Student: The target is the chromophore lyase CpcS/CpeS from Cyanophyceae: MFWKSPKAQEALKELEKPLAIPEPAEPFVLIRRFTPADSTVTKGGIAIVGESWQIEAYDNNTQRFLTNSTDPLRKVILFEVAEPDVQECVLACQFNAKALNTEESIAVSLGVGRPRESGEMRTTSWGRGVLLTEDFQPYEARAYFKKEADAATVQISVQFESSGILQIRDIELLQAPVKSQS

The starting binder is a 66-residue minibinder: EIDFYTQTFIDPRDPSRIIRILRDPDGRVLLRVLTDSQGNFYVRKNGTWKRVSRDRLFRLLEVILQ

Folding the sequences together gives this model.
Amino acid sequence: MFWKSPKAQEALKELEKPLAIPEPAEPFVLIRRFTPADSTVTKGGIAIVGESWQIEAYDNNTQRFLTNSTDPLRKVILFEVAEPDVQECVLACQFNAKALNTEESIAVSLGVGRPRESGEMRTTSWGRGVLLTEDFQPYEARAYFKKEADAATVQISVQFESSGILQIRDIELLQAPVKSQS
Amino acid sequence: EIDFYTQTFIDPRDPSRIIRILRDPDGRVLLRVLTDSQGNFYVRKNGTWKRVSRDRLFRLLEVILQ
Repeated sequence: MFWKSPKAQEALKELEKPLAIPEPAEPFVLIRRFTPADSTVTKGGIAIVGESWQIEAYDNNTQRFLTNSTDPLRKVILFEVAEPDVQECVLACQFNAKALNTEESIAVSLGVGRPRESGEMRTTSWGRGVLLTEDFQPYEARAYFKKEADAATVQISVQFESSGILQIRDIELLQAPVKSQS
Repeated sequence: EIDFYTQTFIDPRDPSRIIRILRDPDGRVLLRVLTDSQGNFYVRKNGTWKRVSRDRLFRLLEVILQ
């Protein structure tokens, strides 16, 4: 019986895991600092306001995060960076941000993407995202990176599940060695 | 069967609640699941979190990933 649903068993195991990104063995080291002079991957619907990027999503009477829909209201890729030249690390994205005029949290995610078997390049999130609040404050998203045969792309992205405004600034990508646990 | 990956989110105000979004390789959402510190499972339905048993969750996953 269970051998007929191995993917369902795999998924349930994933959903039962405690949240675990490996702890860094050393302080984080800066890979890249982003400023508004840097071009974003997604071009439309991003304004520069002072030292911040301002990103907005408007609901056309469709709510996706609160329903069992297949897509978010808006998904934005801010930056992509080549994988670090190490065998393994903890990645961190540190930033200052606030979410405005939103009924649902806005997520900022740090992910690692690799090409699909078909040869298509698809970016996927492999790490932990952070749900933003209405107060301007610092945040940190983390991901685990391990070198594989296919080169990876590190992606900083934003996901809106409802109408809202994100103001984000001081975006930094960092890495640290993984604390030995295995 | 359908391949999947997960995207995990936390709310810094209550990090004991972990939200996971199960996605297919194209990035389409298959299921949104919340787990709490007591090991309870919730699925997102009609704008709310509905508690589900572990067995019910497994059967839902069988349908979704078949």

Tutor: All structures and outcomes here are computed rather than measured, so every statement about binding is a prediction from a modelled interface.

Student: Is F9→R/L22→S likely to reinforce the interaction?

Tutor: No, it likely undermines it badly. Binder F9, on the first strand, packs against target A107, G129 and L131. Arginine instead reaches target E161 and the T70 backbone, and the pose shifts, breaking binder I10's backbone hydrogen bond to target L131. Binder position 22 loses only a faint touch on target A11. Charge may suit F9's nonpolar patch poorly.

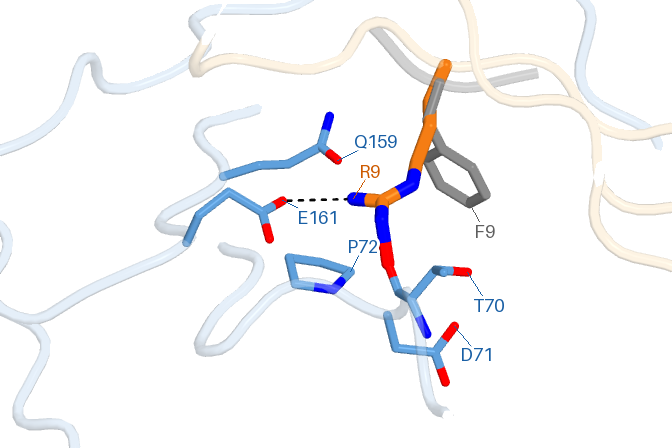
F9→R with target T70, Q159 and E161, the old binder laid onto the new pose; old side chains are gray, new ones orange and target residues blue. Each close-up shows one of several predicted models, with close polar atoms joined by dashes; some don't hold up in repeat predictions, and the text doesn't count them.

Student: How does I21→M/L57→G compare with the current lead, still the starting binder?

Tutor: It probably underperforms by far, and no reliable pose emerges. Binder I21 only grazes target Q159, but L57, in the binder's helix, packs on target L12 and L15. Glycine removes that side chain and tends to destabilize helices, a plausible cause.

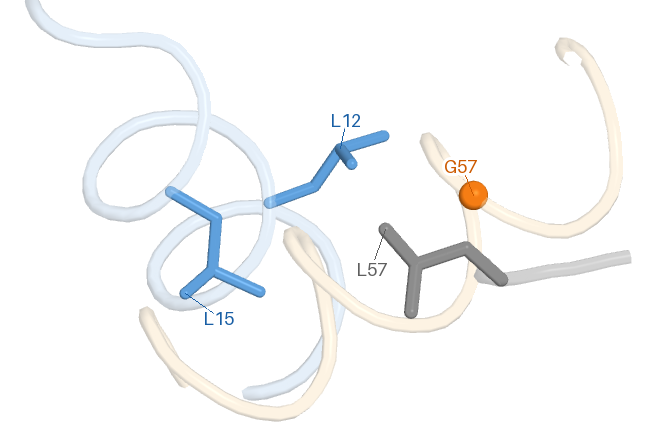
L57→G with target L12 and L15, the variant laid onto the earlier design's pose.

Student: Which binds more tightly, I10→M/F41→L or the current lead?

Tutor: The lead, by prediction. Methionine still packs on target R128 and keeps the backbone bond to G129, but loses the one to L131. On the binder's fourth strand, leucine gives up F41's packing on target L15 and E16. Either loss could matter.

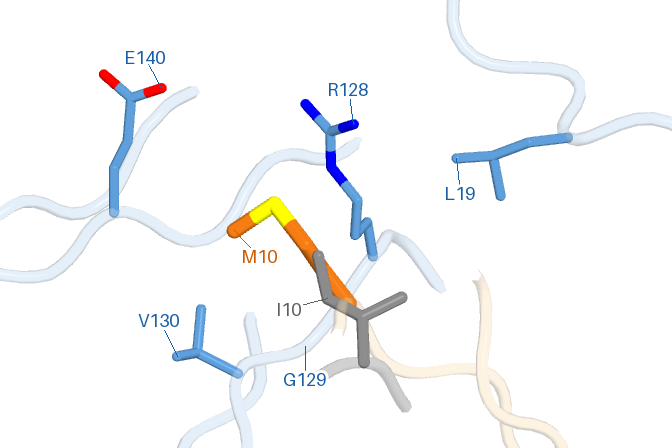
I10→M with target R128, G129 and V130.

Student: Is F9→W/P12→S likely to strengthen binding?

Tutor: No, it likely stays about the same. Tryptophan keeps target A107 and G129, trading L131 for S105 and G127. Serine, in the following loop, leaves target V130 and hydrogen-bonds to the G129 backbone. The binder strand slides to pair with target G127, so new contacts seem to offset lost ones.

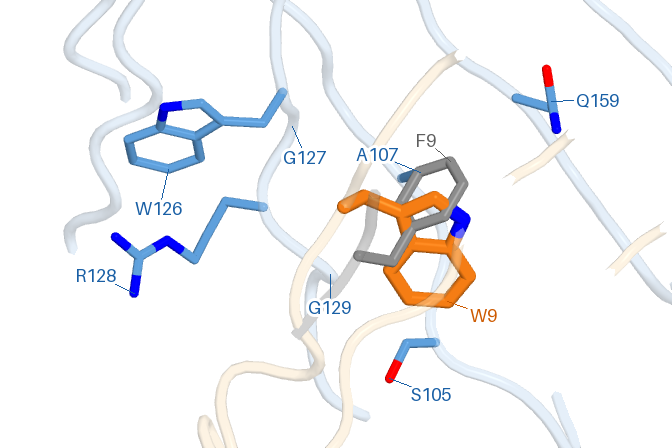
F9→W with target S105, A107, G127 and G129.

Student: How does F4→Y/G47→L fare?

Tutor: It probably matches the lead. Binder F4, near the N terminus, packs on target K7, E10 and A11; tyrosine keeps A11 and hydrogen-bonds to its backbone. Leucine gives a binder loop new packing on target E103 and E104, while binder D26 loses its salt bridge to target R116.

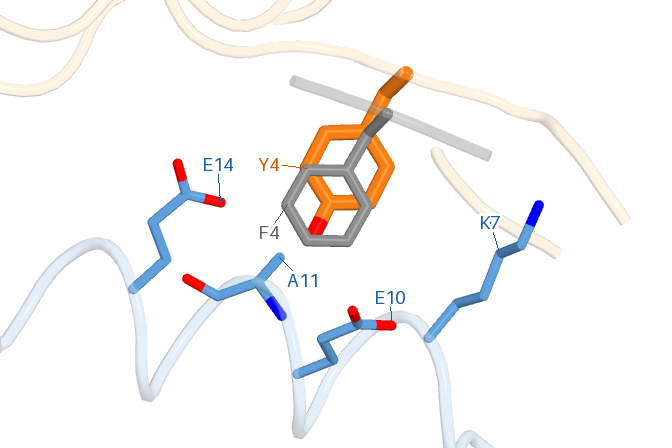
F4→Y with target K7, E10, A11 and E14.

Student: Which holds the target better, F9→K/R32→S or the lead?

Tutor: The lead is predicted to, by a wide margin; the variant has no dependable pose. Lysine puts a charge where F9 meets a nonpolar patch, and serine cannot make the salt bridge from binder R32, on the third strand, to target E161. Both may contribute.

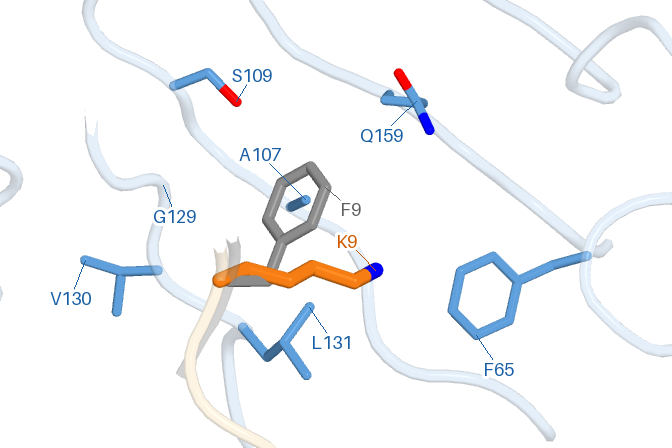
F9→K with target A107, G129 and L131, the variant laid onto the earlier design's pose.

Student: Is I10→F/R44→N likely to reinforce the interface?

Tutor: No, it likely weakens it. Phenylalanine still packs on target R128, but the backbone bonds to G129 and L131 both go. Binder position 44 loses just a marginal contact with target E104. As with methionine, I suspect the pairing prefers isoleucine, whose branched side chain favors strands.

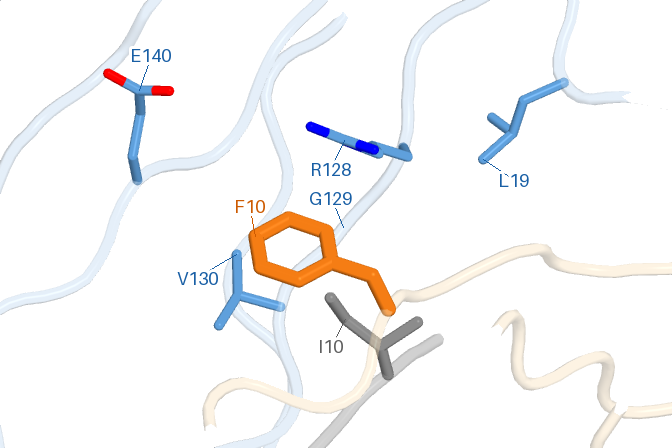
I10→F with target R128, G129 and V130.

Student: How does D26→E/E62→Q measure up?

Tutor: It probably performs like the lead. The longer glutamate loses the salt bridges from binder loop residue D26 to target R116 and R122, while glutamine in the helix keeps packing on target S5 and A8. Those bridges appear dispensable.

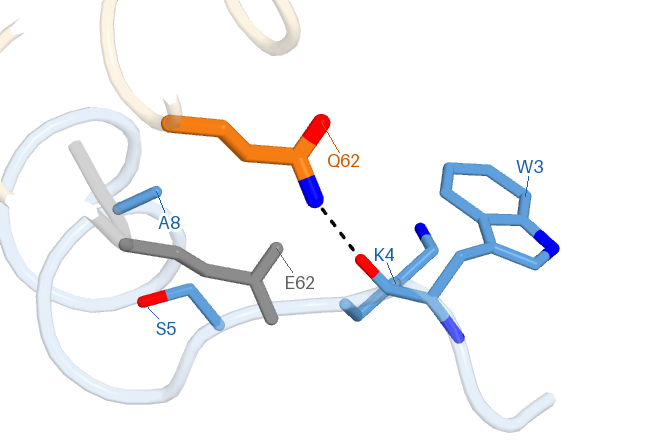
E62→Q with target S5 and A8.

Student: Which binds more tightly, T8→E/F58→L or the lead?

Tutor: The variant is predicted to, and it becomes the current lead. Glutamate keeps threonine's packing on target L19 and backbone bond to G129. In the binder helix, leucine covers target A8, Q9 and L12, as phenylalanine does. Binder F4 adds packing on target E14, but such similar contacts don't explain the gain or assign it to either substitution.

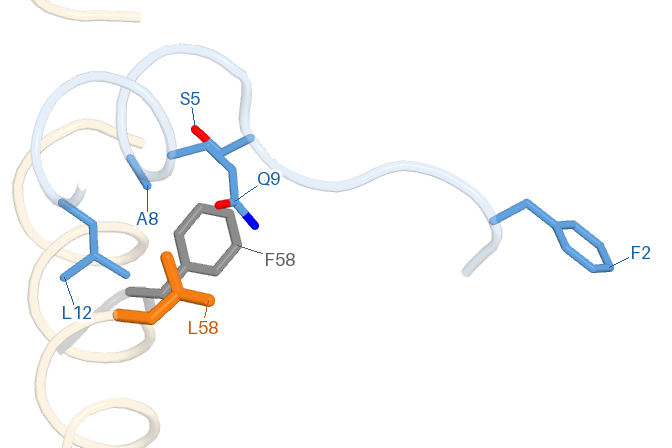
F58→L with target A8, Q9 and L12.

Student: Is F4→Y/V29→A likely to reinforce binding?

Tutor: Yes, likely so, and both substitutions are carried forward. Tyrosine packs on target K7 and A11, dropping E10 and E14. Binder V29 only brushes the target's T70 loop, whereas alanine forms a backbone hydrogen bond with T70, perhaps because a smaller side chain allows a closer approach. F4→Y also appears in an earlier tie, so it cannot simply take the credit.

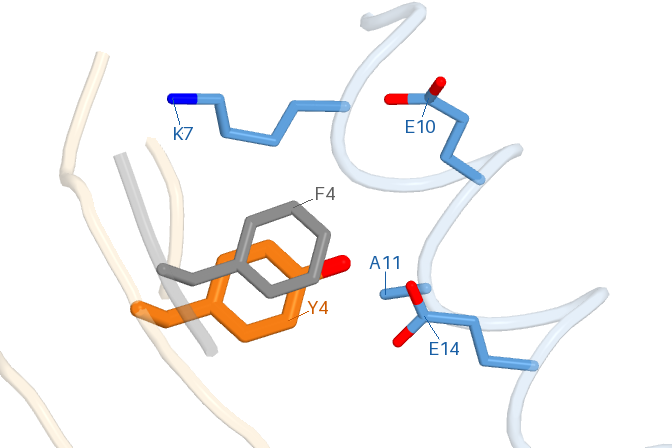
F4→Y with target K7, E10, A11 and E14.

Student: How does E1→K/L61→F compare?

Tutor: It probably underperforms the lead. Binder position 1 hardly meets target K7 either way. In the helix, phenylalanine adds target L15 to leucine's A8, A11 and L12, but binder T6 and R20 lose hydrogen bonds to target E14. The larger ring may nudge the target helix out of position.

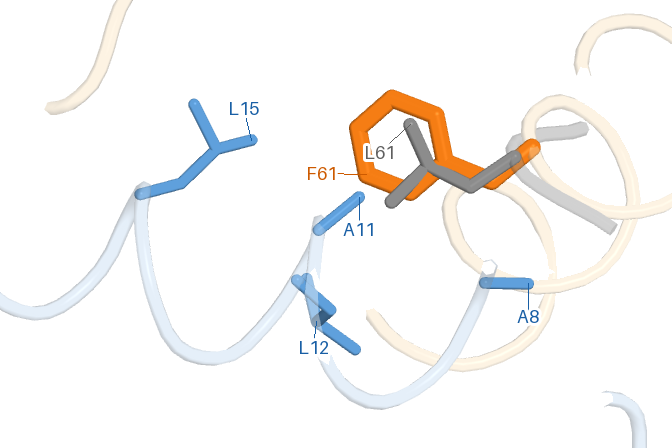
L61→F with target A8, A11, L12 and L15.

Student: Which is the tighter binder, Q7→E/R13→Y or the lead?

Tutor: The lead, as modelled. Binder Q7, on the first strand, packs on target W126 and hydrogen-bonds to Q159; glutamate exchanges these for a bond to S109. Tyrosine keeps arginine's loop contact with target T133. Binder I10 loses both backbone bonds, so disturbed strand pairing is a plausible cause.

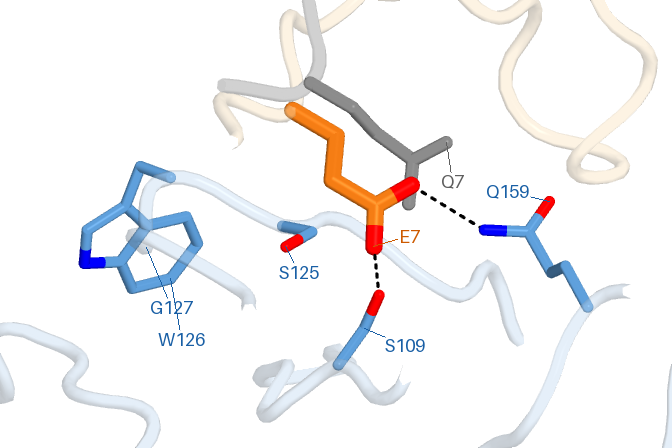
Q7→E with target S109, W126 and Q159.

Student: Is E8→K/R28→Y likely to strengthen the interaction?

Tutor: No, it likely weakens it greatly. In the current lead, binder E8 forms a salt bridge with target R128 and a hydrogen bond to the L19 backbone. Lysine loses both and pairs with target E14 instead. Tyrosine turns a faint loop contact into packing on target D71. Placing a positive charge near target R128 may be the main cost.

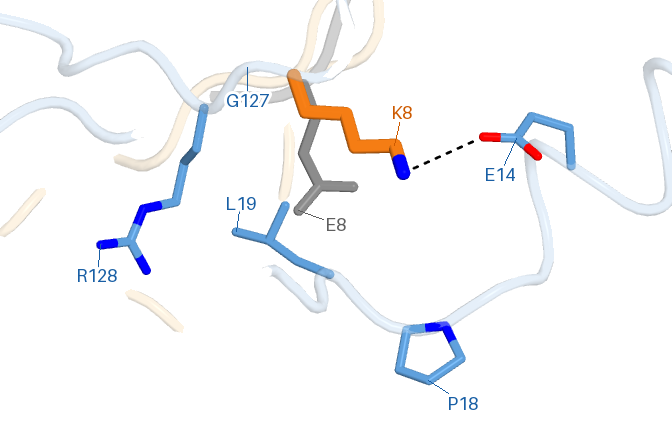
E8→K with target E14, L19 and R128.

Student: How does P12→R/L65→E fare against the lead?

Tutor: It probably falls far short. Arginine loses proline's packing on target V130, keeps Y139, and hydrogen-bonds to Q137 and the P138 backbone. Glutamate, at the binder helix's end, keeps target K7 and adds A8. Yet binder T6 and R20 lose their bonds to target E14, and L22 leaves target L15. The new polar groups may poorly replace nonpolar packing, although serine at 12 is tolerated alongside W9.

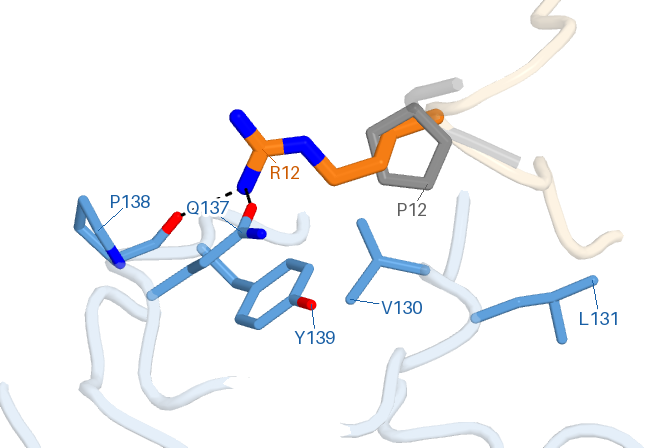
P12→R with target V130, Q137, P138 and Y139.

Student: Which binds more tightly, T6→I/R20→A or the lead?

Tutor: The variant, by prediction, making it the current lead. Isoleucine replaces threonine's hydrogen bond to target E14 with packing on E14 and L15. On the second strand, alanine gives up arginine's bonds to the backbone of target E14, L15 and K17, scarcely reaching L15. Nonpolar cover of L15 may be worth more than those bonds, whose loss alone evidently need not hurt. The two substitutions' effects cannot be separated.

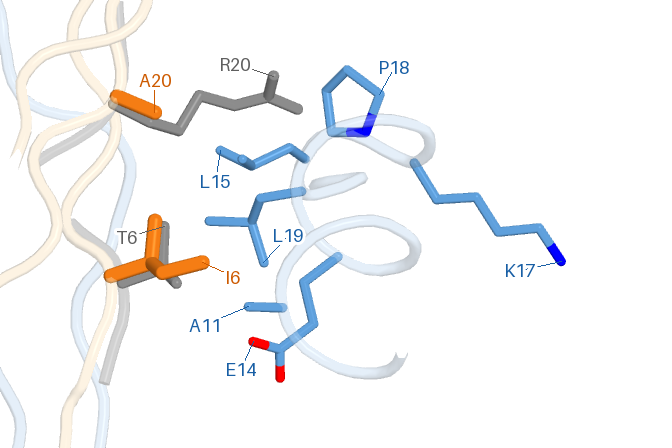
T6→I and R20→A with target E14, L15 and K17.

Student: Is R32→F/E62→Q likely to reinforce binding?

Tutor: No, it likely undermines it. Phenylalanine packs on target F65 and E161 but cannot form arginine's salt bridge to E161. Glutamine keeps target A8 and loses F2, and binder E1 loses its bridge to target K7. Since E62→Q is part of an earlier tie, I lean toward position 32 as the cause.

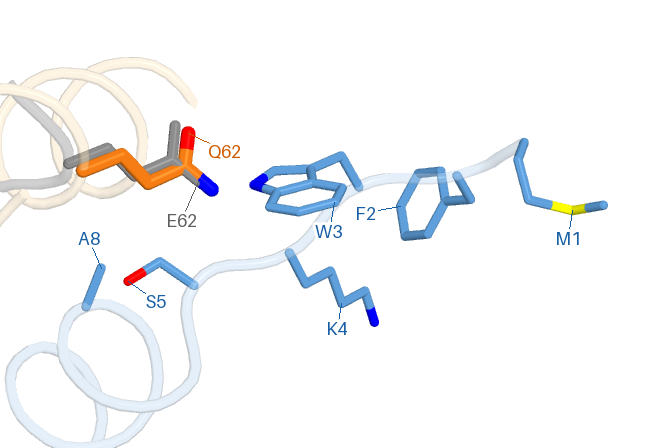
E62→Q with target F2 and A8.

Student: How does Y5→H/L58→I compare with the lead?

Tutor: It probably does much worse. On the first strand, histidine keeps tyrosine's packing on target W126 and adds a hydrogen bond to it. Isoleucine touches target A8, Q9 and L12, just as leucine does. Binder R23 loses its salt bridge to target E161, and isoleucine suits helices less well, but the contacts don't clearly explain so large a drop.

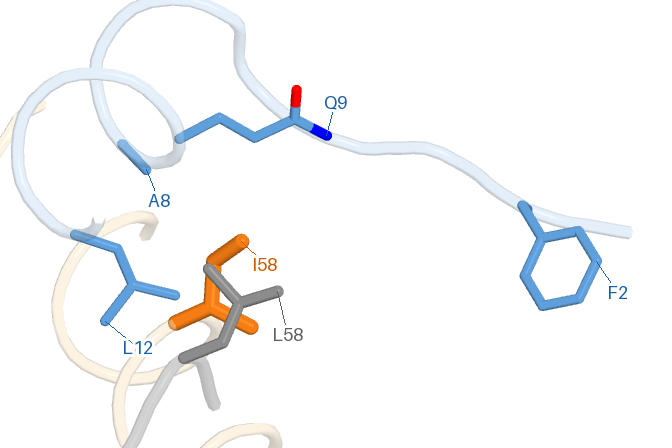
L58→I with target A8, Q9 and L12.

Student: Which binds more tightly, Q7→E/F9→Y or the lead?

Tutor: The lead is predicted to, by far. Glutamate loses glutamine's packing on target W126. Tyrosine keeps phenylalanine's contacts, adding target S109 and a hydrogen bond to Q159, while binder D26 ends up near the like-charged target E120. Both trials containing Q7→E do worse, which casts suspicion on it without clearing tyrosine.

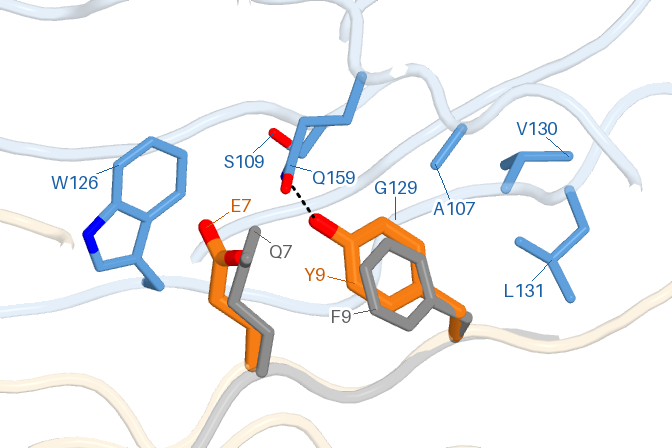
Q7→E and F9→Y with target A107, S109, W126, L131 and Q159.

Student: Which design is best overall?

Tutor: The one carrying F4→Y/T6→I/T8→E/R20→A/V29→A/F58→L, which has a confidently modelled interface and is predicted to bind far better than the start: EIDYYIQEFIDPRDPSRIIAILRDPDGRALLRVLTDSQGNFYVRKNGTWKRVSRDRLLRLLEVILQ

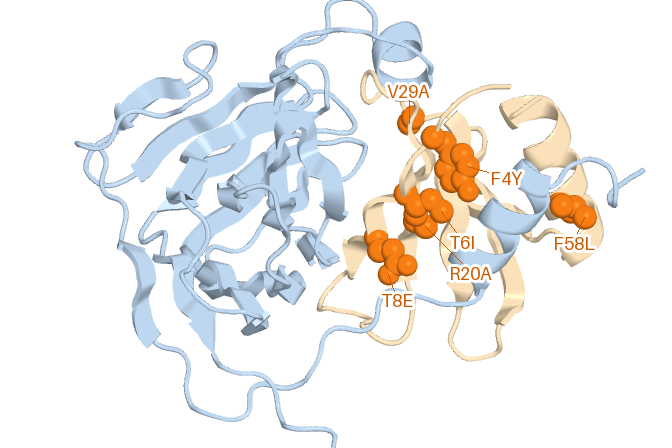
The final complex, with the target pale blue, the binder pale orange and side chains that differ from the start as orange spheres.

Student: What does this target want from a binder?

Tutor: The predictions favor a strand that pairs with the target's backbone at G129 and L131. Along the binder strand, they favor isoleucine at 6 against target L15, glutamine at 7 beside W126, an acid at 8 near R128, a nonpolar aromatic at 9 over A107 and L131, and isoleucine at 10.

They also favor nonpolar cover of the target helix at A8, A11, L12 and L15, supplied by binder F41 and leucines 57, 58 and 61. Binder R23 and R32 complement target E161, and the best design has alanines at 20 and 29.

Because the substitutions come in pairs, the cautions are inferences. The predictions disfavor positive charge at binder 8 or 9, glutamate at 7, methionine or phenylalanine at 10, losing R32, and glycine at 57, isoleucine at 58 or extra bulk at 61. Added hydrogen bonds alone are a poor guide to predicted binding here.